# Design review of a minibinder against a Triparma BolA-like protein

## The starting design and how it sat

The starting design was an 81-residue minibinder modelled against a BolA-like protein from Triparma, whose sequence here may be a single domain. Every structure was computed, and every effect on binding was judged from how a prediction rated the interface, with nothing measured.

Target: MFGLSRAVTRCATATPSLLRFFSAEEKMRDAILSGFSEDTFVEVKDISGGCGSMYAIEVESLDFKGVSKVKQSRMVNDLIKKEIGEMHGLTLKTRVPK

Starting design: QSPLEIFYALALKAAREAKSNEELLRIALKYVRENLPDKDIVGLEVEEVPGMPVVILALYYREKGKTGDEQVEVMIVRLPQ

Predicted complex (target, then binder):
């Protein structure tokens, strides 16, 4: 007896949208947010045409106050080390809210 | 292509050619000056991330012919293994 249709049906009907809700962009955004204060803004975009090899990231946080640009960048890098290991690189803008 | 995308592509190219951070800085600065002639390049910083094959690059620049504030663009570039 072939039970393959039941397994395929459950995968196809139950989870297709859920399998896609954790993009690399969203994972990185969530990882960065988790390491900064609640007032932090994060934006992550794939700028390699969807290839996942290059990203543009913006982070606005009070936690950057009094911190050099390189150190601010190090703080972000430390939160997404796993993801950085899978890409070629990223551009980063960091700022302190007004 | 935006100046930031140009800087990123040039930084990646420099990272593949360089054998030290000092050489990476020199090559990247050369490429940026050649390919962003509308910017006055103030400086370029590089820092290694301990335990990772990546460097953090910060490009400091101004628009040519302007008296505006210094701008900075930061990139994190994975080094070839």
């Amino acid at each position: 007896m072939f039970g393959l249709s039941r397994a395929v049906t459950r995968c196809a009907t139950a989870t297709p949208s859920l399998l896609r809700f954790f993009s690399a962009e969203e994972k990185m955004r969530d990882a960065i947010l988790s390491g900064f204060s609640e007032d932090t803004f994060v934006e992550v975009k794939d700028i390699s045409g969807g290839c996942g090899s290059m990203y543009a990231i913006e982070v606005e946080s009070l936690d950057f106050k009094g911190v050099s640009k390189v150190k601010q960048s190090r703080m972000v890098n430390d939160l997404i080390k796993k993801e950085i290991g899978e890409m070629h690189g990223l551009t980063l803008k960091t700022r302190v809210p007004k | 292509q935006s100046p930031l995308e140009i800087f990123y592509a040039l930084a990646l190219k420099a990272a593949r050619e360089a054998k030290s951070n000092e050489e990476l800085l020199r090559i990247a600065l050369k490429y940026v000056r050649e390919n962003l002639p509308d910017k006055d390049i103030v400086g370029l910083e590089v820092e290694e991330v301990p335990g990772m094959p990546v460097v953090i690059l910060a490009l400091y620049y101004r628009e040519k012919g302007k008296t505006g504030d210094e701008q900075v663009e930061v990139m994190i570039v994975r080094l070839p293994q």

The binder's third strand paired with a target strand, with backbone hydrogen bonds from V74, I76 and R78 to target L92, L90 and H88. Beside them, binder E73 formed a salt bridge with target K93. The binder's first two strands and their connecting loop lay against the target's helical face, where E47 formed a salt bridge with target R74. From the binder's first helix, Y8 reached target M54.

Each round changed the best design so far, called the reference, and only changes that produced a new reference were carried forward.

## The paired strand and its flanks

Round 1 combined M75R and R78Y in the third strand. M75 had rested on target T91, while R78 had touched target G85 and hydrogen bonded to the backbone of M87. The variant was inferior by the score. R75 hydrogen bonded to target T91 and Y78 to the backbone of target I84, but the binder shifted and E47 lost its salt bridge. The local gains may have come at the expense of the fit along the helical face.

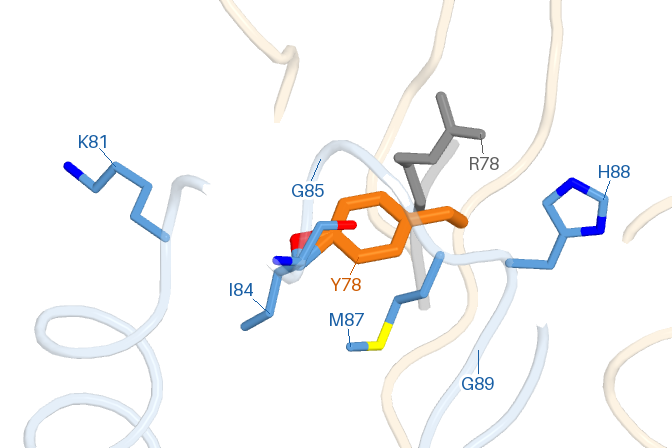
R78Y beside target I84, G85, M87 and H88, with the old side chain gray, the new one orange and target residues blue. In every panel, a dashed line is a polar contact in that particular model; the text counts only contacts that most of the models share.

Round 2 made I76L, at a strand position that had packed against target N77, I84 and L90. By the score it was far inferior, and the binder could not be placed reliably. Leucine is as large as isoleucine but branches farther from the backbone, so shape or strand preference probably mattered here.

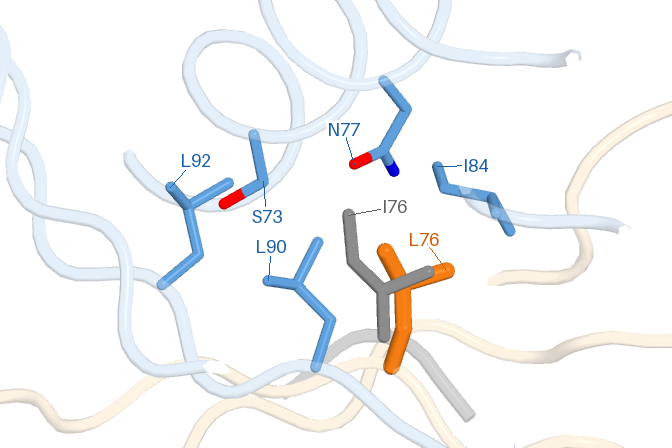
I76L among target S73, N77, I84, L90 and L92.

Round 3 brought together L4F and Y8H in the first helix and E47D in the first strand. L4 had grazed target T91, Y8 had lain on target M54, and E47 had engaged target V70 and R74. The combination was inferior by the score and yielded no dependable binding geometry. The shorter aspartate may have reached R74 poorly, but its effect could not be separated from the helix changes.

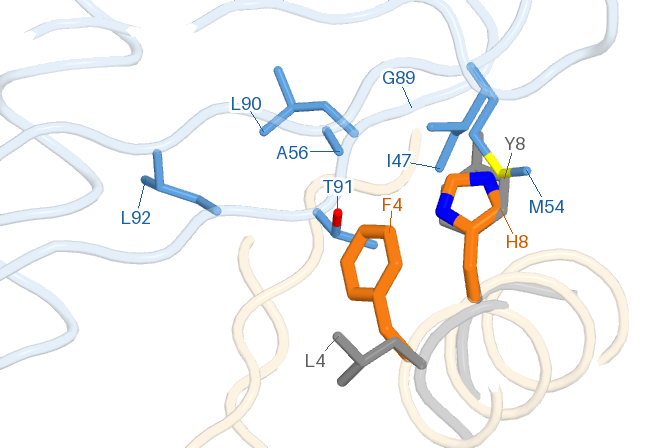
Y8H and L4F near target M54, L90 and T91, with the variant laid onto the earlier design's pose.

Round 4 tried V72A, shortening a third-strand side chain that had leaned on target K69. It proved inferior by the score. Alanine still touched K69, but binder V74 lost its packing with target L92, and binder V49 and P50 came away from target R74. Valine, which favors strands more than alanine does, may have steadied this end of the pairing.

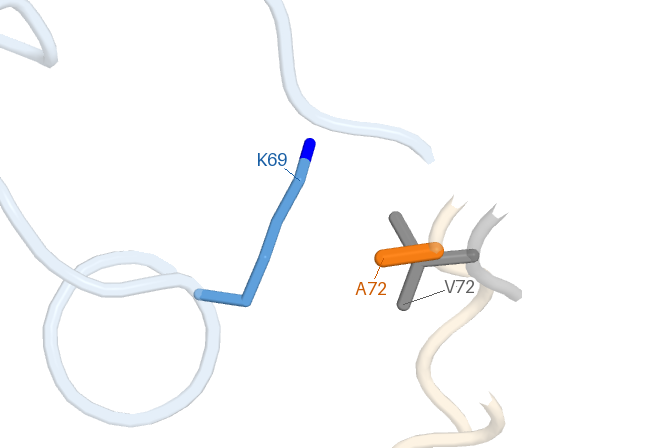
V72A next to target K69.

## The loop and the binder's helices

Round 5 made M52Q in the loop, where methionine had lain against target K81 and I84. This change was superior by the score and entered the reference. Glutamine kept the K81 contact and added a hydrogen bond to target N77, although binder P50 eased off target R74. An amide plausibly suited this partly polar patch, which need not mean it was required there.

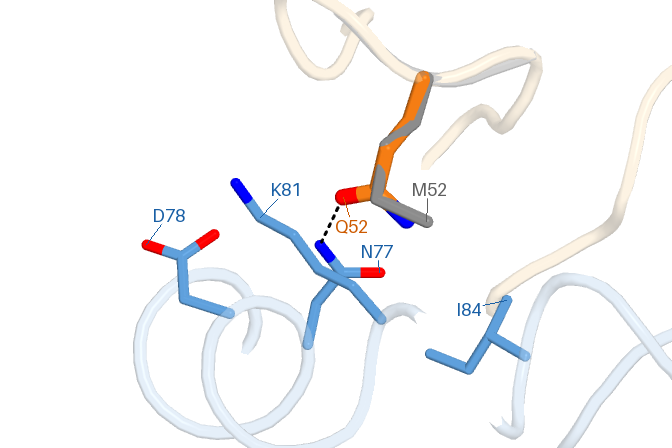
M52Q with target N77, D78, K81 and I84.

Round 6 paired Y8T with I27L. Y8 had packed against target M54, while I27, in the second helix, had made no lasting target contact. The pair was superior by the score, and both were kept. T8 only brushed target M54 and T91, and L27 stayed out of the interface, so the contacts did not explain the gain.

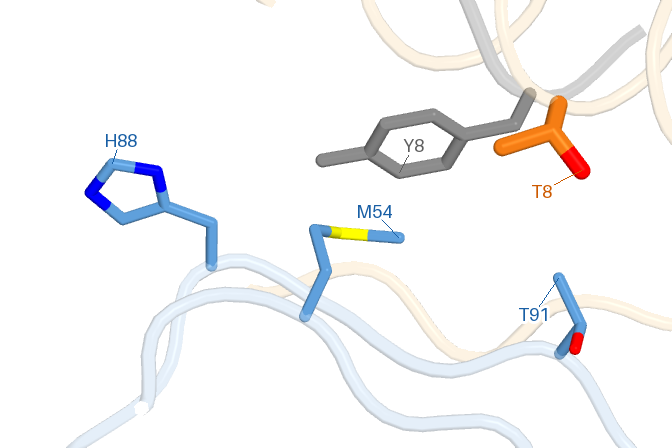
Y8T near target M54, H88 and T91.

## The sheet against the target's helical face

Round 7 combined L4M, E47D and V74L. In the reference, L4 had touched target T91, E47 had met target V70 and R74, and V74 had sat against target K69 and L92. The result was inferior by the score. The binder moved, bringing M4 to target M54 and G89 and pairing D47 with target K81, while L74 kept its hold on L92. Binder E45 took over the bridge to R74, and Q52 lost its contacts. The rearranged charge pairs apparently did not make up for what the move disrupted.

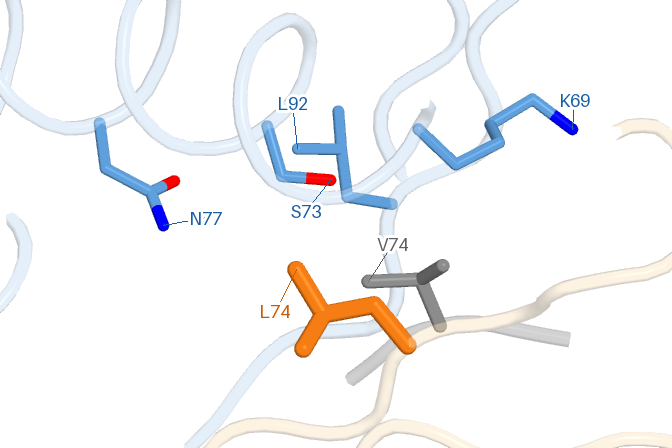
V74L with target K69, S73, N77 and L92.

Round 8 made L4R, I56L and M75L. L4 had rested on target T91, I56 in the second strand on target S73 and R74, and M75 had only skimmed target M54, L90 and T91. The variant was about level by the score, so the reference stood. L56 met target V70 and R74, and both R4 and L75 touched T91. Added packing may have been offset by the loss of binder E47's salt bridge and by R4 lying near the similarly charged target K93.

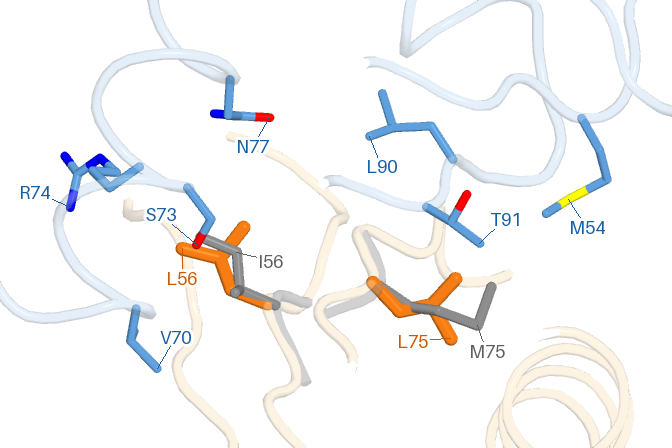
I56L and M75L with target V70, S73, R74, L90 and T91.

Round 9 tried Q52V, A58M and V77L. Q52 had engaged target N77 and K81, A58 had lightly touched target V70, and V77 had grazed target H88 and G89. The score was little changed, and none was kept. In a shifted pose, V52 left the target, M58 reached N77, and L77 remained peripheral. Binder E45 replaced E47 as the partner of target R74, so the new contacts may have roughly balanced the lost ones.

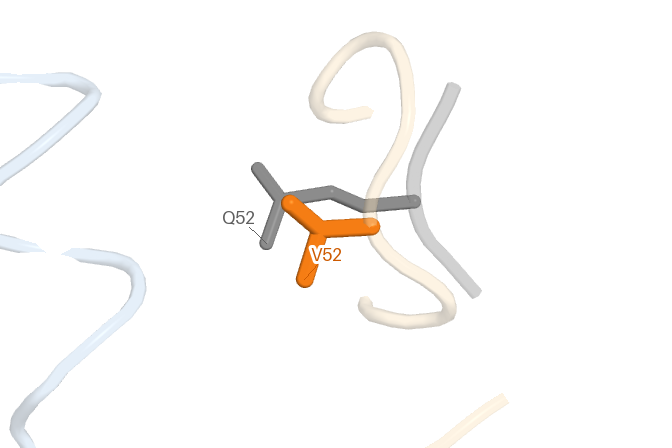
Q52V with the old binder laid onto the new pose and no target residue close enough to draw.

Round 10 made V77N alone, at the third-strand position that had just brushed target H88 and G89. It was far inferior by the score, with no trustworthy placement of the binder. Since leucine had been tolerated there alongside other changes, a hydrophobic side chain probably served the binder's own fold and supported the pairing strand.

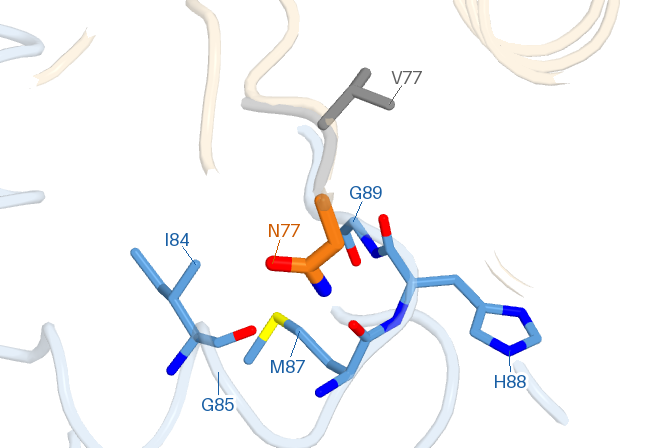
V77N near target M87, H88 and G89, with the variant laid onto the earlier design's pose.

## The rim and the helices behind it

Round 11 introduced L12R in the first helix, where leucine had made glancing contact with target M54. By the score, the variant was far inferior. Arginine packed against target H88 and hydrogen bonded to it, and binder T8 settled onto M54. These gains did not account for the loss, though placing a charge in a partly buried site might have.

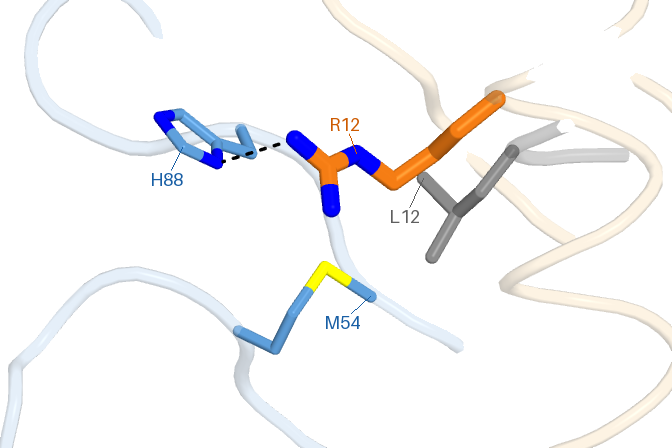
L12R beside target M54 and H88.

Round 12 made L25H in the second helix, at a position without persistent target contact. It was superior by the score and joined the reference. Histidine made no steady contact either, so any benefit was presumably indirect.

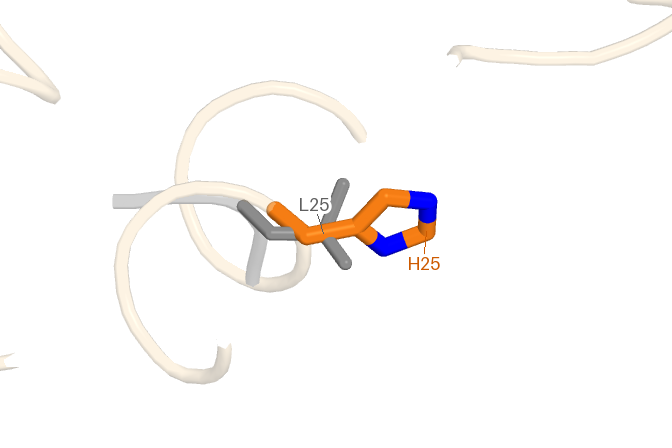
L25H, with no target residue near enough to show.

Round 13 tried E48Y in the first strand, where glutamate had lain at the fringe of target R74. This was far inferior by the score. Tyrosine found no stable partner, although binder M75 gained packing with target L90 and T91. Removing a negative charge near a basic face may have hurt, but the direct contacts left the size of the loss unexplained.

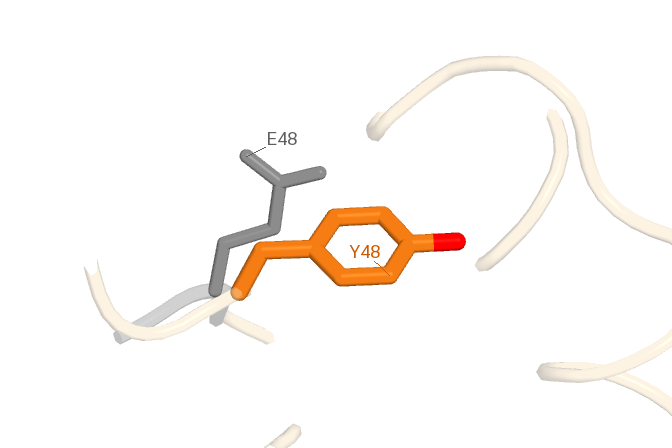
E48Y, with no target residue within drawing range.

Round 14 combined L10V and K13R in the first helix with V32L in the second. None of the old residues had held a steady target contact. The set was superior by the score and was carried forward. The new residues also stayed off the target, while binder M75 gained packing with target T91. Adjusted packing within the binder was a possible cause, with no single change isolated.

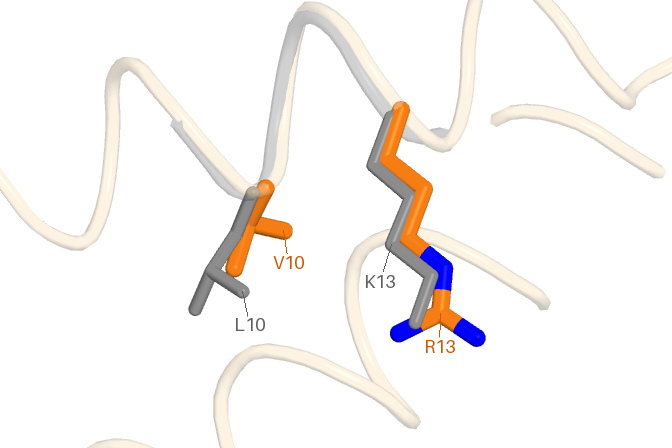
L10V and K13R, with no target residue close enough to appear.

## The loop and the end of the paired strand

Round 15 made Q52M, restoring methionine where glutamine had hydrogen bonded to target N77 and touched K81. The two were comparable by the score, and Q52 stayed. Methionine packed against target K81 and I84, while binder V49, P50 and V54 gained contacts with target N77, R74 and I84, respectively. In this background, packing seemed able to replace the hydrogen bond, so glutamine's earlier advantage appeared to depend on context.

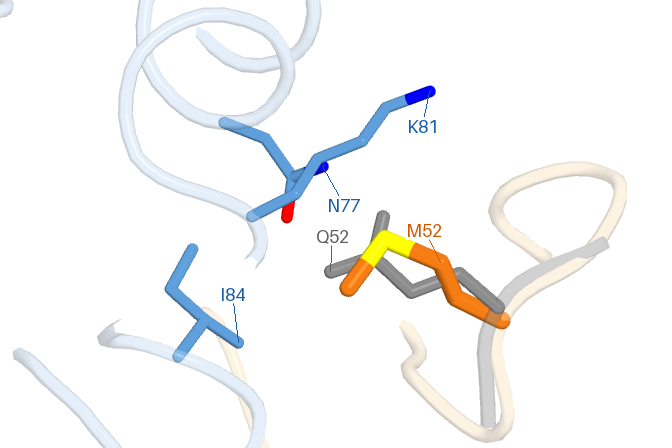
Q52M with target N77, K81 and I84.

Round 16 made L4F, P50I and V77P. L4 had packed against target T91, P50 had skimmed target R74, and V77 had lightly met target H88 and G89. The variant was far inferior by the score and had no reliable pose. Proline lacks a backbone amide hydrogen and fits strands poorly, making V77P a likely cause, although the other changes could have contributed.

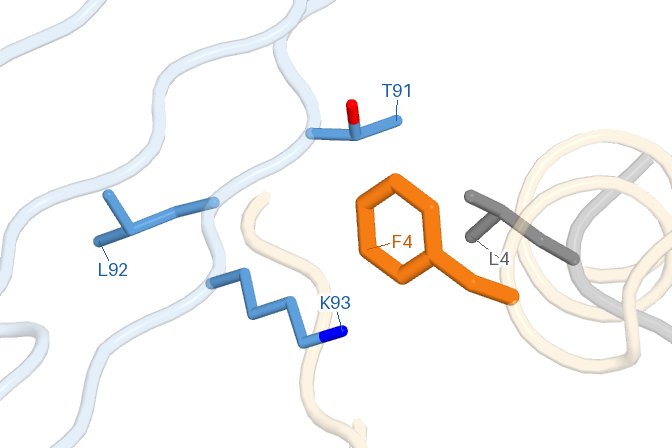
L4F near target T91, L92 and K93.

Round 17 paired E47Q with Q52N. E47 had touched target V70 and bridged to R74, and Q52 had engaged target N77 and K81. The pair was inferior by the score. N52 preserved the loop's contacts and Q47 still touched V70, but the salt bridge was gone. That pointed to the lost charge, without excluding a cost from the shorter loop side chain.

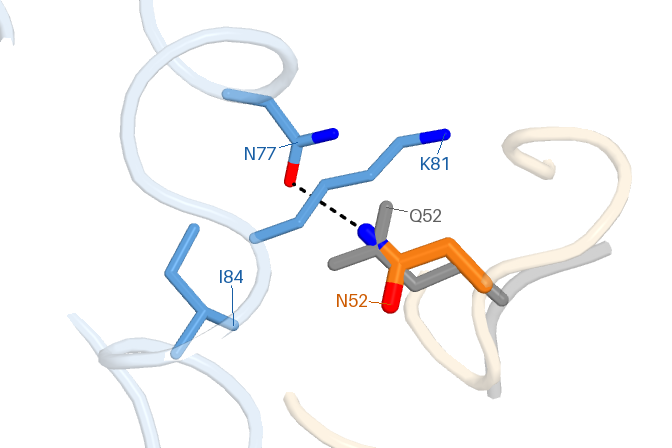
Q52N beside target N77, K81 and I84.

Round 18 combined P50R and R78V. P50 had grazed target R74, while R78 had packed against target G85 and hydrogen bonded to the backbones of G85 and M87. The outcome was about even by the score, and the reference was retained. R50 only brushed target R74 and K81, and binder V49 lost contact with R74. V78 kept the backbone pairing with target H88 and packed against I84, M87 and H88, which may have compensated for arginine's hydrogen bonds.

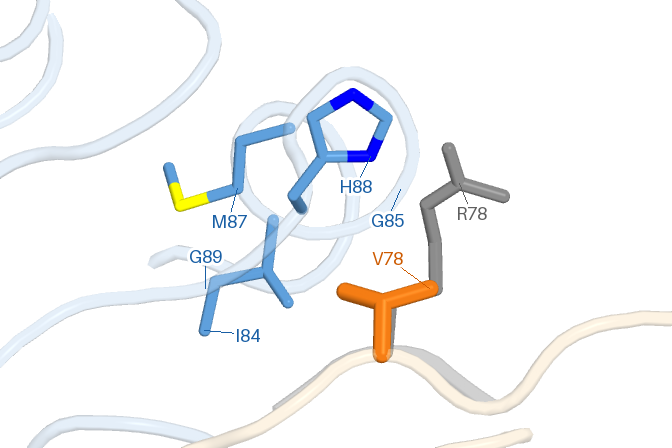
R78V among target I84, G85, M87 and H88.

## The whole interface

The best design was the reference from round 14, carrying Y8T, L10V, K13R, L25H, I27L, V32L and M52Q. It was far superior to the start by the score, and its interface was predicted with confidence.

Final design: QSPLEIFTAVALRAAREAKSNEELHRLALKYLRENLPDKDIVGLEVEEVPGQPVVILALYYREKGKTGDEQVEVMIVRLPQ

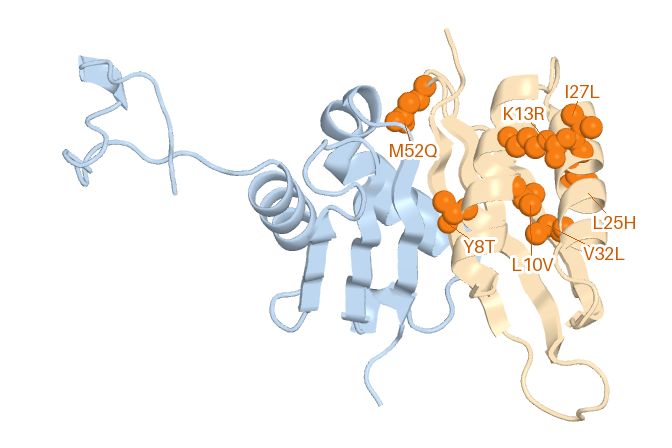
The final complex, with the target pale blue, the binder pale orange and side chains that differ from the start as orange spheres.

The predictions favored a binder strand paired with target H88, L90 and L92 through positions 78, 76 and 74. Along it they preferred branched hydrophobic residues, with isoleucine over leucine at 76 and valine over alanine at 72. Position 77 appeared to need a hydrophobic side chain, while 78 accepted arginine or, alongside another change, valine.

On the helical face, they favored glutamate at binder position 47, opposite target R74. Every variant replacing it was inferior, although each carried other changes and some designs lost its salt bridge without a net penalty. Binder V49 and I56 supplied hydrophobic packing nearby, and position 52 suited glutamine against target N77 and K81, with methionine comparable in the final background.

The predictions disfavored asparagine at binder position 77, probably proline there too, arginine at 12 and tyrosine at 48. Added contacts alone were a poor guide to predicted binding, and most retained changes lay in the binder's helices, with little or no direct contact with the target.